The target was 6-phosphogluconolactonase from Ferrovum, with the sequence: MQTFLWKDHGRVYLYPDSESLALGATEHLVQILRRGLAQAPRFHWVLAGGKTPAACYRQMAREVLDWQRLDLSLGDERCLPVDHPERNDTLIRNTLLQAEGPRSARFEPMRAEWGAEVGSAHHAQVLETLGGIDLVLLGMGEDGHTASLFPGHASLLSQAPVVPEYSAPKPPPERISLGLTLLQQARRRVFLVTGGSKRAILQALDQGQRFPVGQVGAGDWFVDQDAWFETQ

The starting nanobody, numbered sequentially along its chain, was: QVQLQESGGGSVQAGGSLRLSCVASGSISSLDPYDWYRQAPGKQRELVAGIASTGLTAYGDFVKGRFTISRDNAKNTVYLQMDSLKPEDTAVYYCAAESFGRRGTSTYYWGHGTQVTVSS

The predicted pose of the binder on its target:
Amino acid sequence: MQTFLWKDHGRVYLYPDSESLALGATEHLVQILRRGLAQAPRFHWVLAGGKTPAACYRQMAREVLDWQRLDLSLGDERCLPVDHPERNDTLIRNTLLQAEGPRSARFEPMRAEWGAEVGSAHHAQVLETLGGIDLVLLGMGEDGHTASLFPGHASLLSQAPVVPEYSAPKPPPERISLGLTLLQQARRRVFLVTGGSKRAILQALDQGQRFPVGQVGAGDWFVDQDAWFETQ
Amino acid sequence: QVQLQESGGGSVQAGGSLRLSCVASGSISSLDPYDWYRQAPGKQRELVAGIASTGLTAYGDFVKGRFTISRDNAKNTVYLQMDSLKPEDTAVYYCAAESFGRRGTSTYYWGHGTQVTVSS
Repeated sequence: MQTFLWKDHGRVYLYPDSESLALGATEHLVQILRRGLAQAPRFHWVLAGGKTPAACYRQMAREVLDWQRLDLSLGDERCLPVDHPERNDTLIRNTLLQAEGPRSARFEPMRAEWGAEVGSAHHAQVLETLGGIDLVLLGMGEDGHTASLFPGHASLLSQAPVVPEYSAPKPPPERISLGLTLLQQARRRVFLVTGGSKRAILQALDQGQRFPVGQVGAGDWFVDQDAWFETQ
Repeated sequence: QVQLQESGGGSVQAGGSLRLSCVASGSISSLDPYDWYRQAPGKQRELVAGIASTGLTAYGDFVKGRFTISRDNAKNTVYLQMDSLKPEDTAVYYCAAESFGRRGTSTYYWGHGTQVTVSS
């Protein structure tokens, strides 16, 4: 693992492959959680879907933590019926929440079955019952999107904490996403980015091009060598 | 302990109306939101309507403005007004509610259901 500062994007943790990245990111996330719980009675962690986060959740599920003091929520959700296999909350239930410890956490999924508009309004109200975001885990798409905030979409212009999406480029088209403003207010942002298909976007970010993943602010970037645009 | 009790089901002809009621009792202070679901034989449960304590409402696509969900917080009762009923609306209708903070893992409560039958 190599580490360095990446301009105004934050600190990079570069791994040889996605497997070692998942192990290192798990260790980093556990340290963030433990330090946060040492400083406050509760900790609000926003989770992501995807393969790399899922690998982290399986490993973290075994960790001895004060899980009952964690408030867990999602960065985005697919507007599909409850229990649909493509929902992000289904992923969380099948990974992190398979262990007894994590099941003691407060988990607030998005009501995406109510549709993008009403579900977004409802989740904004749910967030008022939680503390500010202490940690958000984020991915990055091949178009530079993060959560369900897509380049060129109207949701990027909203200042609402939770925004609807109607035209996601991959099915389903309807999503609920945390808004750009709320993601910018998170105390810590951790990005997990793997694979060669992400190389062009990371290089474009380095060259100063604007994408939603950059607009959310600086954070800790966990990247594998396939995704990173410079040979180390 | 939470109990949800549905009432108001029955048989009607197509084009008719029914009003379903769901009375919540027990340790209900943390319950929000409430939903109506339905299940026809051989099909999965599907969302009919939902209502939050804030007044936000949601409806399944098939409702097409025919049904209206409402709540009376003083009576701990949620209603489903069903108008312009079709034979396709024949199903068991369930009231459901969720405790804050545990939606997908432990505390989603279901009523026993009430049969709605719409004849052509």

All structures and all effects of sequence changes were inferred from computational predictions rather than measured.

The first round introduced T54Y in CDR2, where threonine lay against target Q125 and formed a hydrogen bond with it. In predicted binding, the advantage went to the variant, which became the parent sequence. The tyrosine still packed against Q125 but also met target H122, to which it hydrogen-bonded. Although a backbone hydrogen bond between binder G101 and target F107 was lost, the larger ring probably compensated by covering more of the target helix.

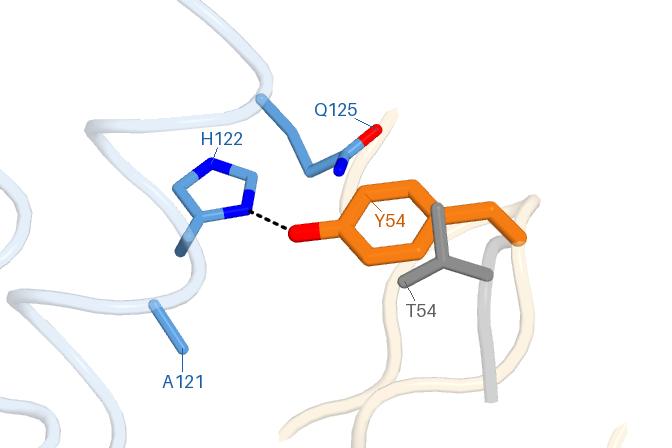
T54Y beside target A121, H122 and Q125, with the old side chain in gray, the new one in orange and target residues in blue. Here and below, any dashes link polar atoms that lie close in one sampled model; the description keeps to bonds found in a majority of the models.

The second round tested T105S in CDR3, at a threonine that only grazed target R103. The predicted effect on binding was neutral, and the parent sequence was kept. Serine made the same marginal contact, suggesting that the threonine methyl group contributed little.

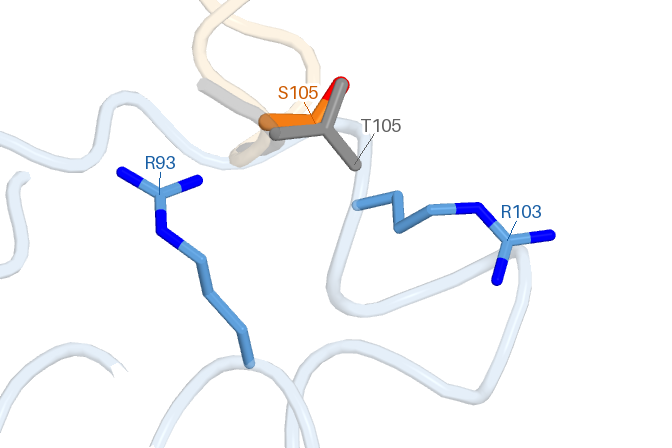
T105S with target R93 and R103.

Next, P33Q replaced a CDR1 proline that rested against target R111 and W114. In this binder, the replacement was predicted to reduce binding sharply, and it was discarded. The variant could not be placed reliably on the target, so its contacts were unknown. Proline may have supplied both a compact packing surface and a backbone restraint that glutamine lacks.

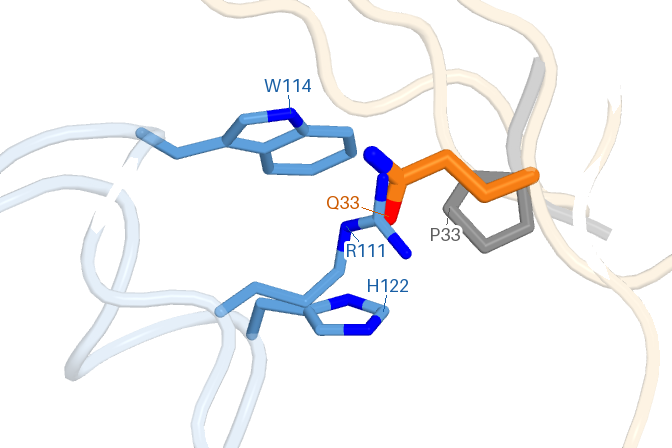
P33Q, laid onto the parent pose, with target R111, W114 and H122.

The fourth round combined G50A, T57S and Y108F. Binder G50 and T57 lightly touched target W114 and V118, respectively, while Y108 packed against target V82 and hydrogen-bonded to target E113. Predicted affinity was severely compromised, and the parent sequence stood. No dependable pose emerged. Either the lost tyrosine hydroxyl or crowding near W114 could have contributed, but the combination did not separate these possibilities.

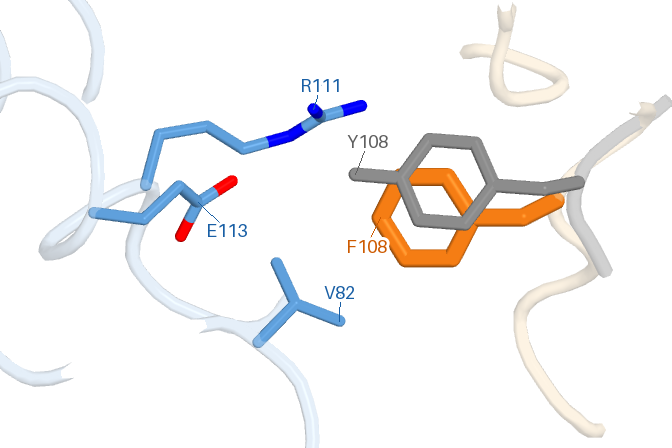
Y108F with target V82, R111 and E113.

D35S altered a CDR1 aspartate that formed a salt bridge with target R111 and a hydrogen bond with target W114. Against the parent sequence, computed binding was far worse, and the replacement was dropped. Serine retained only a glancing contact with W114. Being shorter and uncharged, it apparently could not stand in for a carboxylate that engaged both residues at once.

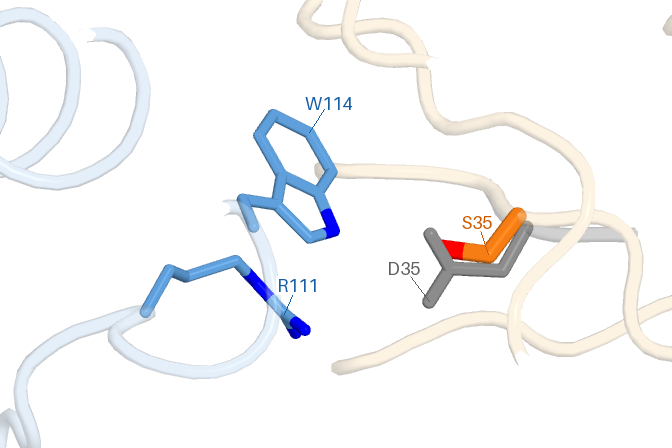
D35S with target R111 and W114.

The sixth round brought together P33E, G50Y and R103Y. Binder P33 lay against target R111 and W114, binder G50 just reached W114, and binder R103 skimmed target R103, S104 and A105. The modelling suggested that the set greatly loosened binding, and it was not retained. Without a trustworthy pose, no single cause could be assigned, although the variant had both lost the proline and gained a bulky ring in place of glycine.

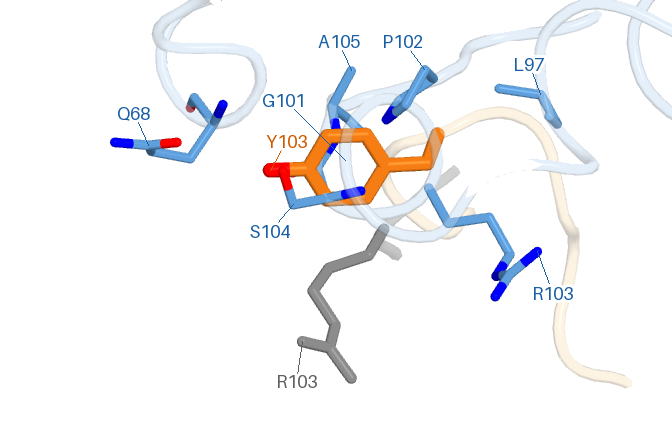
Binder R103Y, laid onto the parent pose, with target Q68, L97 and G101 through A105.

E98D, G104T and T105M were then made together in CDR3. Binder E98 had formed a salt bridge with target R111, G104 had shared a backbone hydrogen bond with target A105, and T105 had scarcely met target R103. The predicted binding advantage lay with the variant, and all three replacements entered the parent sequence.

In a shifted pose, D98 preserved the salt bridge, T104 packed against target R93, and M105 lay on target V82 and D83, with a backbone hydrogen bond to D83. Framework residue L47 also gained contact with target E113. The added packing plausibly outweighed a new approach between the positive charges of binder R103 and target R87, though this round could not apportion the benefit among the replacements.

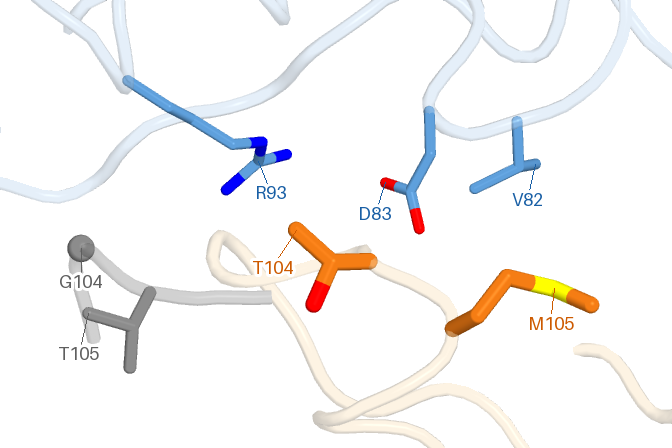
G104T and T105M with target V82, D83 and R93, the earlier binder laid onto the new pose.

The eighth round, P33K, returned to the proline packed against target R111 and W114. Its predicted effect was strongly unfavorable for binding, so proline was retained. Lysine still contacted both residues and even formed a salt bridge with target E113, but it placed a positive charge beside R111. That arginine gained a salt bridge with binder D32 and lost the one with binder D35. The new ion pairs apparently did not make up for disturbing the original arrangement.

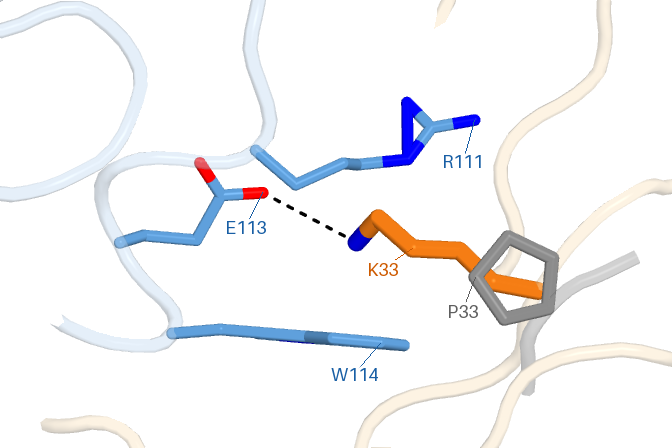
P33K with target R111, E113 and W114.

The ninth round combined P33I, L56I and G101E. Besides the proline on target R111 and W114, it changed a leucine lying across target V118, A121 and H122, and a glycine at the edge of target R93 and F107 through P109. In this binder, the combination was expected to reduce binding greatly, and it was set aside. The pose shifted: I33 kept the proline's partners, I56 met target W114 and A121, and E101 found no consistent partner. Isoleucine at 56 may have fitted the helix less well, but its effect was not isolated.

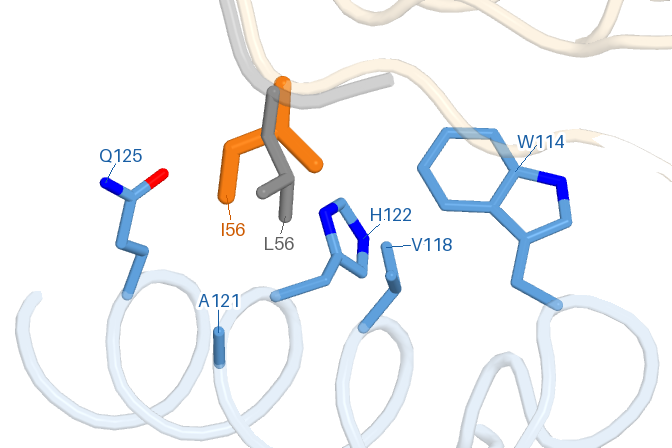
L56I with target W114, V118, A121, H122 and Q125.

G50S added a small polar side chain where the CDR2 glycine had just brushed target W114. Predicted affinity was heavily compromised, and glycine stayed. No reliable pose was obtained, as with the earlier variants carrying alanine or tyrosine here. The position may have lacked room for any side chain, or required a backbone conformation best suited to glycine.

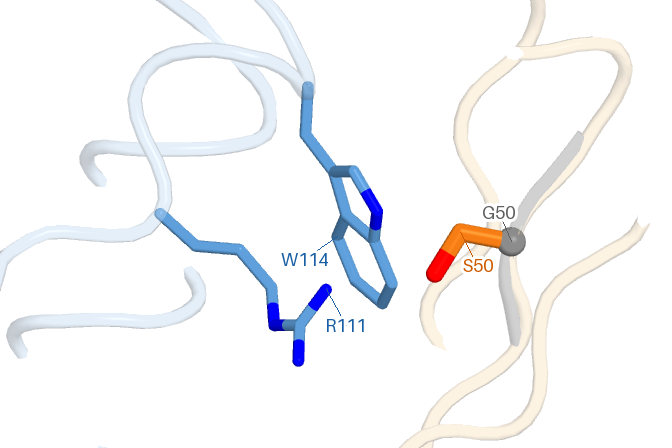
G50S, laid onto the parent pose, with target R111 and W114.

In the eleventh round, Y54F removed the hydroxyl from the tyrosine that hydrogen-bonded to target H122 and packed against H122 and Q125. Computed binding was worse than for the parent sequence, which was kept. Phenylalanine made only faint contact with Q125, and binder L56 lost its packing on target V118. An aromatic ring alone thus seemed insufficient, perhaps because the hydrogen bond held the ring against the helix.

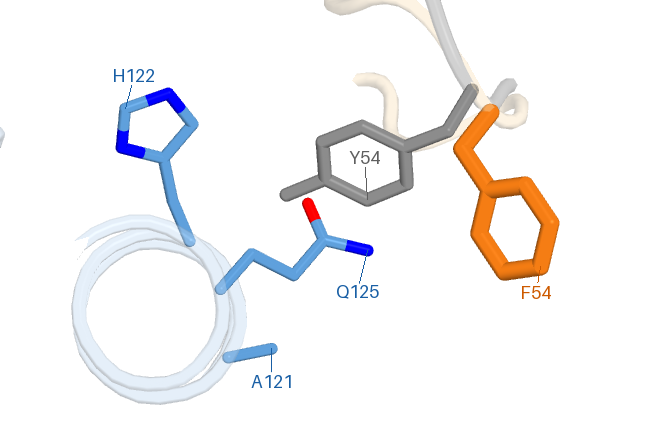
Y54F with target A121, H122 and Q125.

F100Q exchanged a CDR3 phenylalanine that only skirted target F107 and E108. The modelled complex suggested tighter binding than with the parent sequence, and the replacement was carried forward. Glutamine had no persistent target contact, so direct interactions did not explain the gain. Elsewhere, binder R103 no longer sat near the like-charged target R87, which may have helped, although binder R102 and R103 also lost hydrogen bonds to the target backbone.

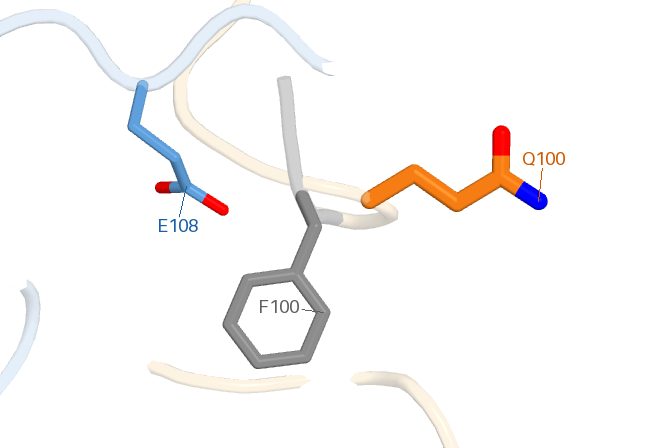
F100Q with target E108.

The thirteenth round comprised Y54T, G101P and M105S. Binder Y54 had engaged target H122 and Q125, G101 had grazed target F107 and E108, and M105 had rested on target V82 and D83. In predicted binding, the advantage remained with the parent sequence. T54 recovered its hydrogen bond to Q125 but lacked contact with H122, P101 packed against target R106, and S105 hydrogen-bonded to D83 without the methionine's packing. The smaller residues at 54 and 105 probably gave up useful surface, though the proline's share was unknown.

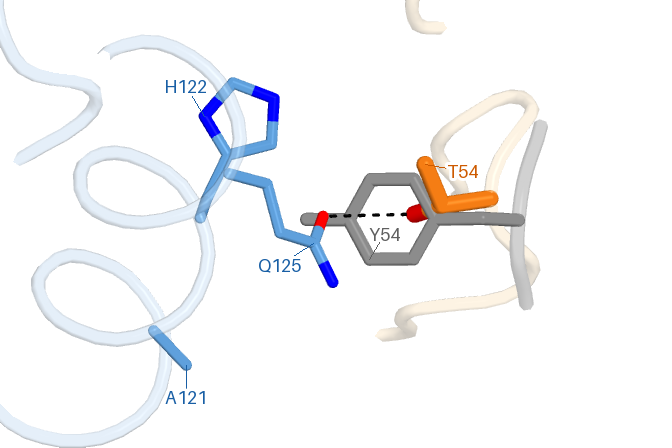
Y54T with target A121, H122 and Q125.

M105S was then examined alone, replacing the methionine that packed against target V82 and D83 and made a backbone hydrogen bond to the latter. The predicted effect was unfavorable for binding, and methionine was kept. The pose shifted, leaving serine in marginal contact with target R93, L97 and F107, while binder L47 and T104 lost their packing. Since serine and threonine had earlier been interchangeable here, a long nonpolar side chain appeared to offer a hold on this target loop that short polar ones did not.

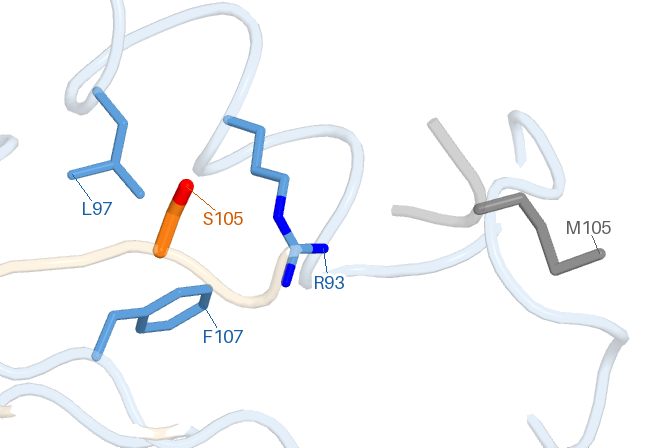
M105S with target R93, L97 and F107, the earlier binder laid onto the new pose.

A52L enlarged a CDR2 alanine that sat against target W114. In this binder, it was predicted to reduce binding substantially and was not adopted. Leucine reached both W114 and target H122, but binder D35 lost its salt bridge and hydrogen bond, and binder Y54 no longer packed against H122. The extra bulk seemed to gain a contact at the expense of more valuable ones nearby.

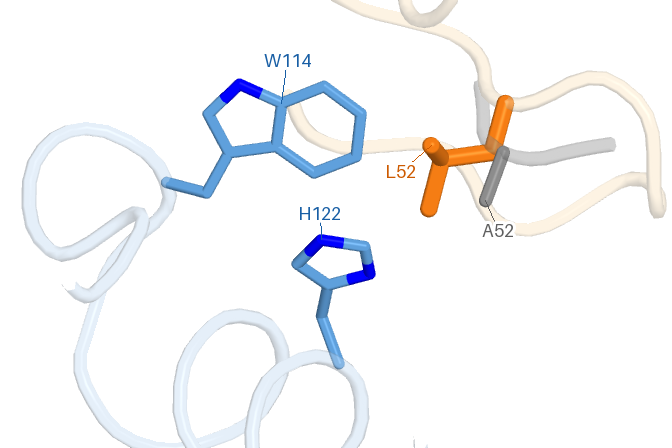
A52L with target W114 and H122.

The sixteenth round tested T57S on its own, at a CDR2 threonine in slight contact with target V118. Predicted affinity was essentially unaltered, and the parent sequence was left as it was. Serine touched V118 just as lightly, and new packing between binder R103 and target R111 brought no evident benefit. The large loss in the fourth round therefore more likely involved G50A or Y108F.

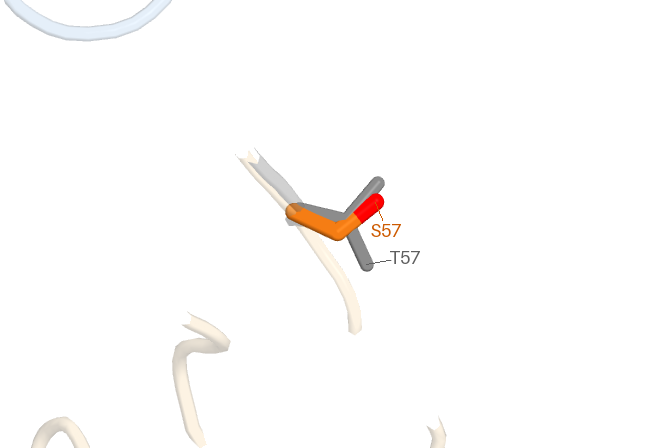
T57S, with no target residue close enough to be drawn.

D98I placed a hydrophobic side chain where the CDR3 aspartate had formed a salt bridge with target R111. Relative to the parent sequence, computed binding was far worse, and aspartate was retained. Isoleucine hardly contacted the arginine. Because both glutamate and aspartate had supported the salt bridge, negative charge seemed to matter more here than side-chain length.

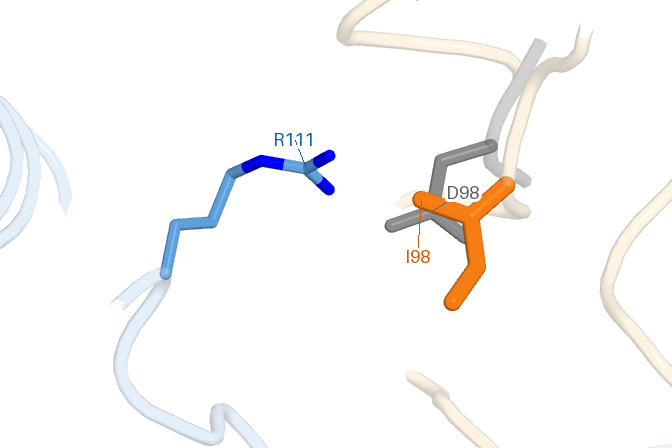
D98I with target R111.

The best design overall, reached in the twelfth round, carried T54Y, E98D, F100Q, G104T and T105M. It was predicted to bind far better than the starting nanobody, and its interface was modelled with confidence. Its sequence was: QVQLQESGGGSVQAGGSLRLSCVASGSISSLDPYDWYRQAPGKQRELVAGIASYGLTAYGDFVKGRFTISRDNAKNTVYLQMDSLKPEDTAVYYCAADSQGRRTMSTYYWGHGTQVTVSS

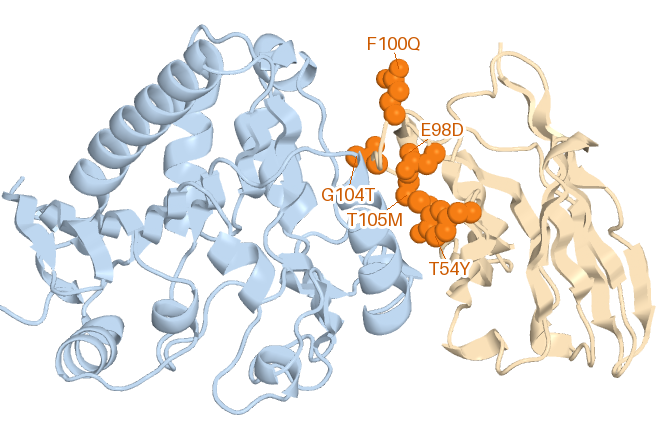
The whole final complex, with the target in pale blue, the binder in pale orange and side chains that differ from the start as orange spheres.

Taken together, the predictions favored a binder organized around target R111 and W114. Acidic side chains at binder positions 35 and 98 paired with the arginine, and D35 also hydrogen-bonded to the tryptophan. Compact binder residues surrounded W114: proline at 33, glycine at 50 and alanine at 52, along with the untested A58. On the target helix bearing V118, A121, H122 and Q125, the preferred arrangement was a tyrosine at binder position 54, hydroxyl included, beside L56. At the target loop containing V82 and D83, the predictions favored methionine at binder position 105, in a pose that also set binder T104 against target R93 and binder L47 against target E113.

Peripheral binder positions allowed more freedom, with serine tolerated at 57 and glutamine preferred to phenylalanine at 100. The predictions argued against removing either acidic anchor, replacing P33, enlarging G50 or A52, or trimming Y54 or M105, even where a replacement created new contacts of its own.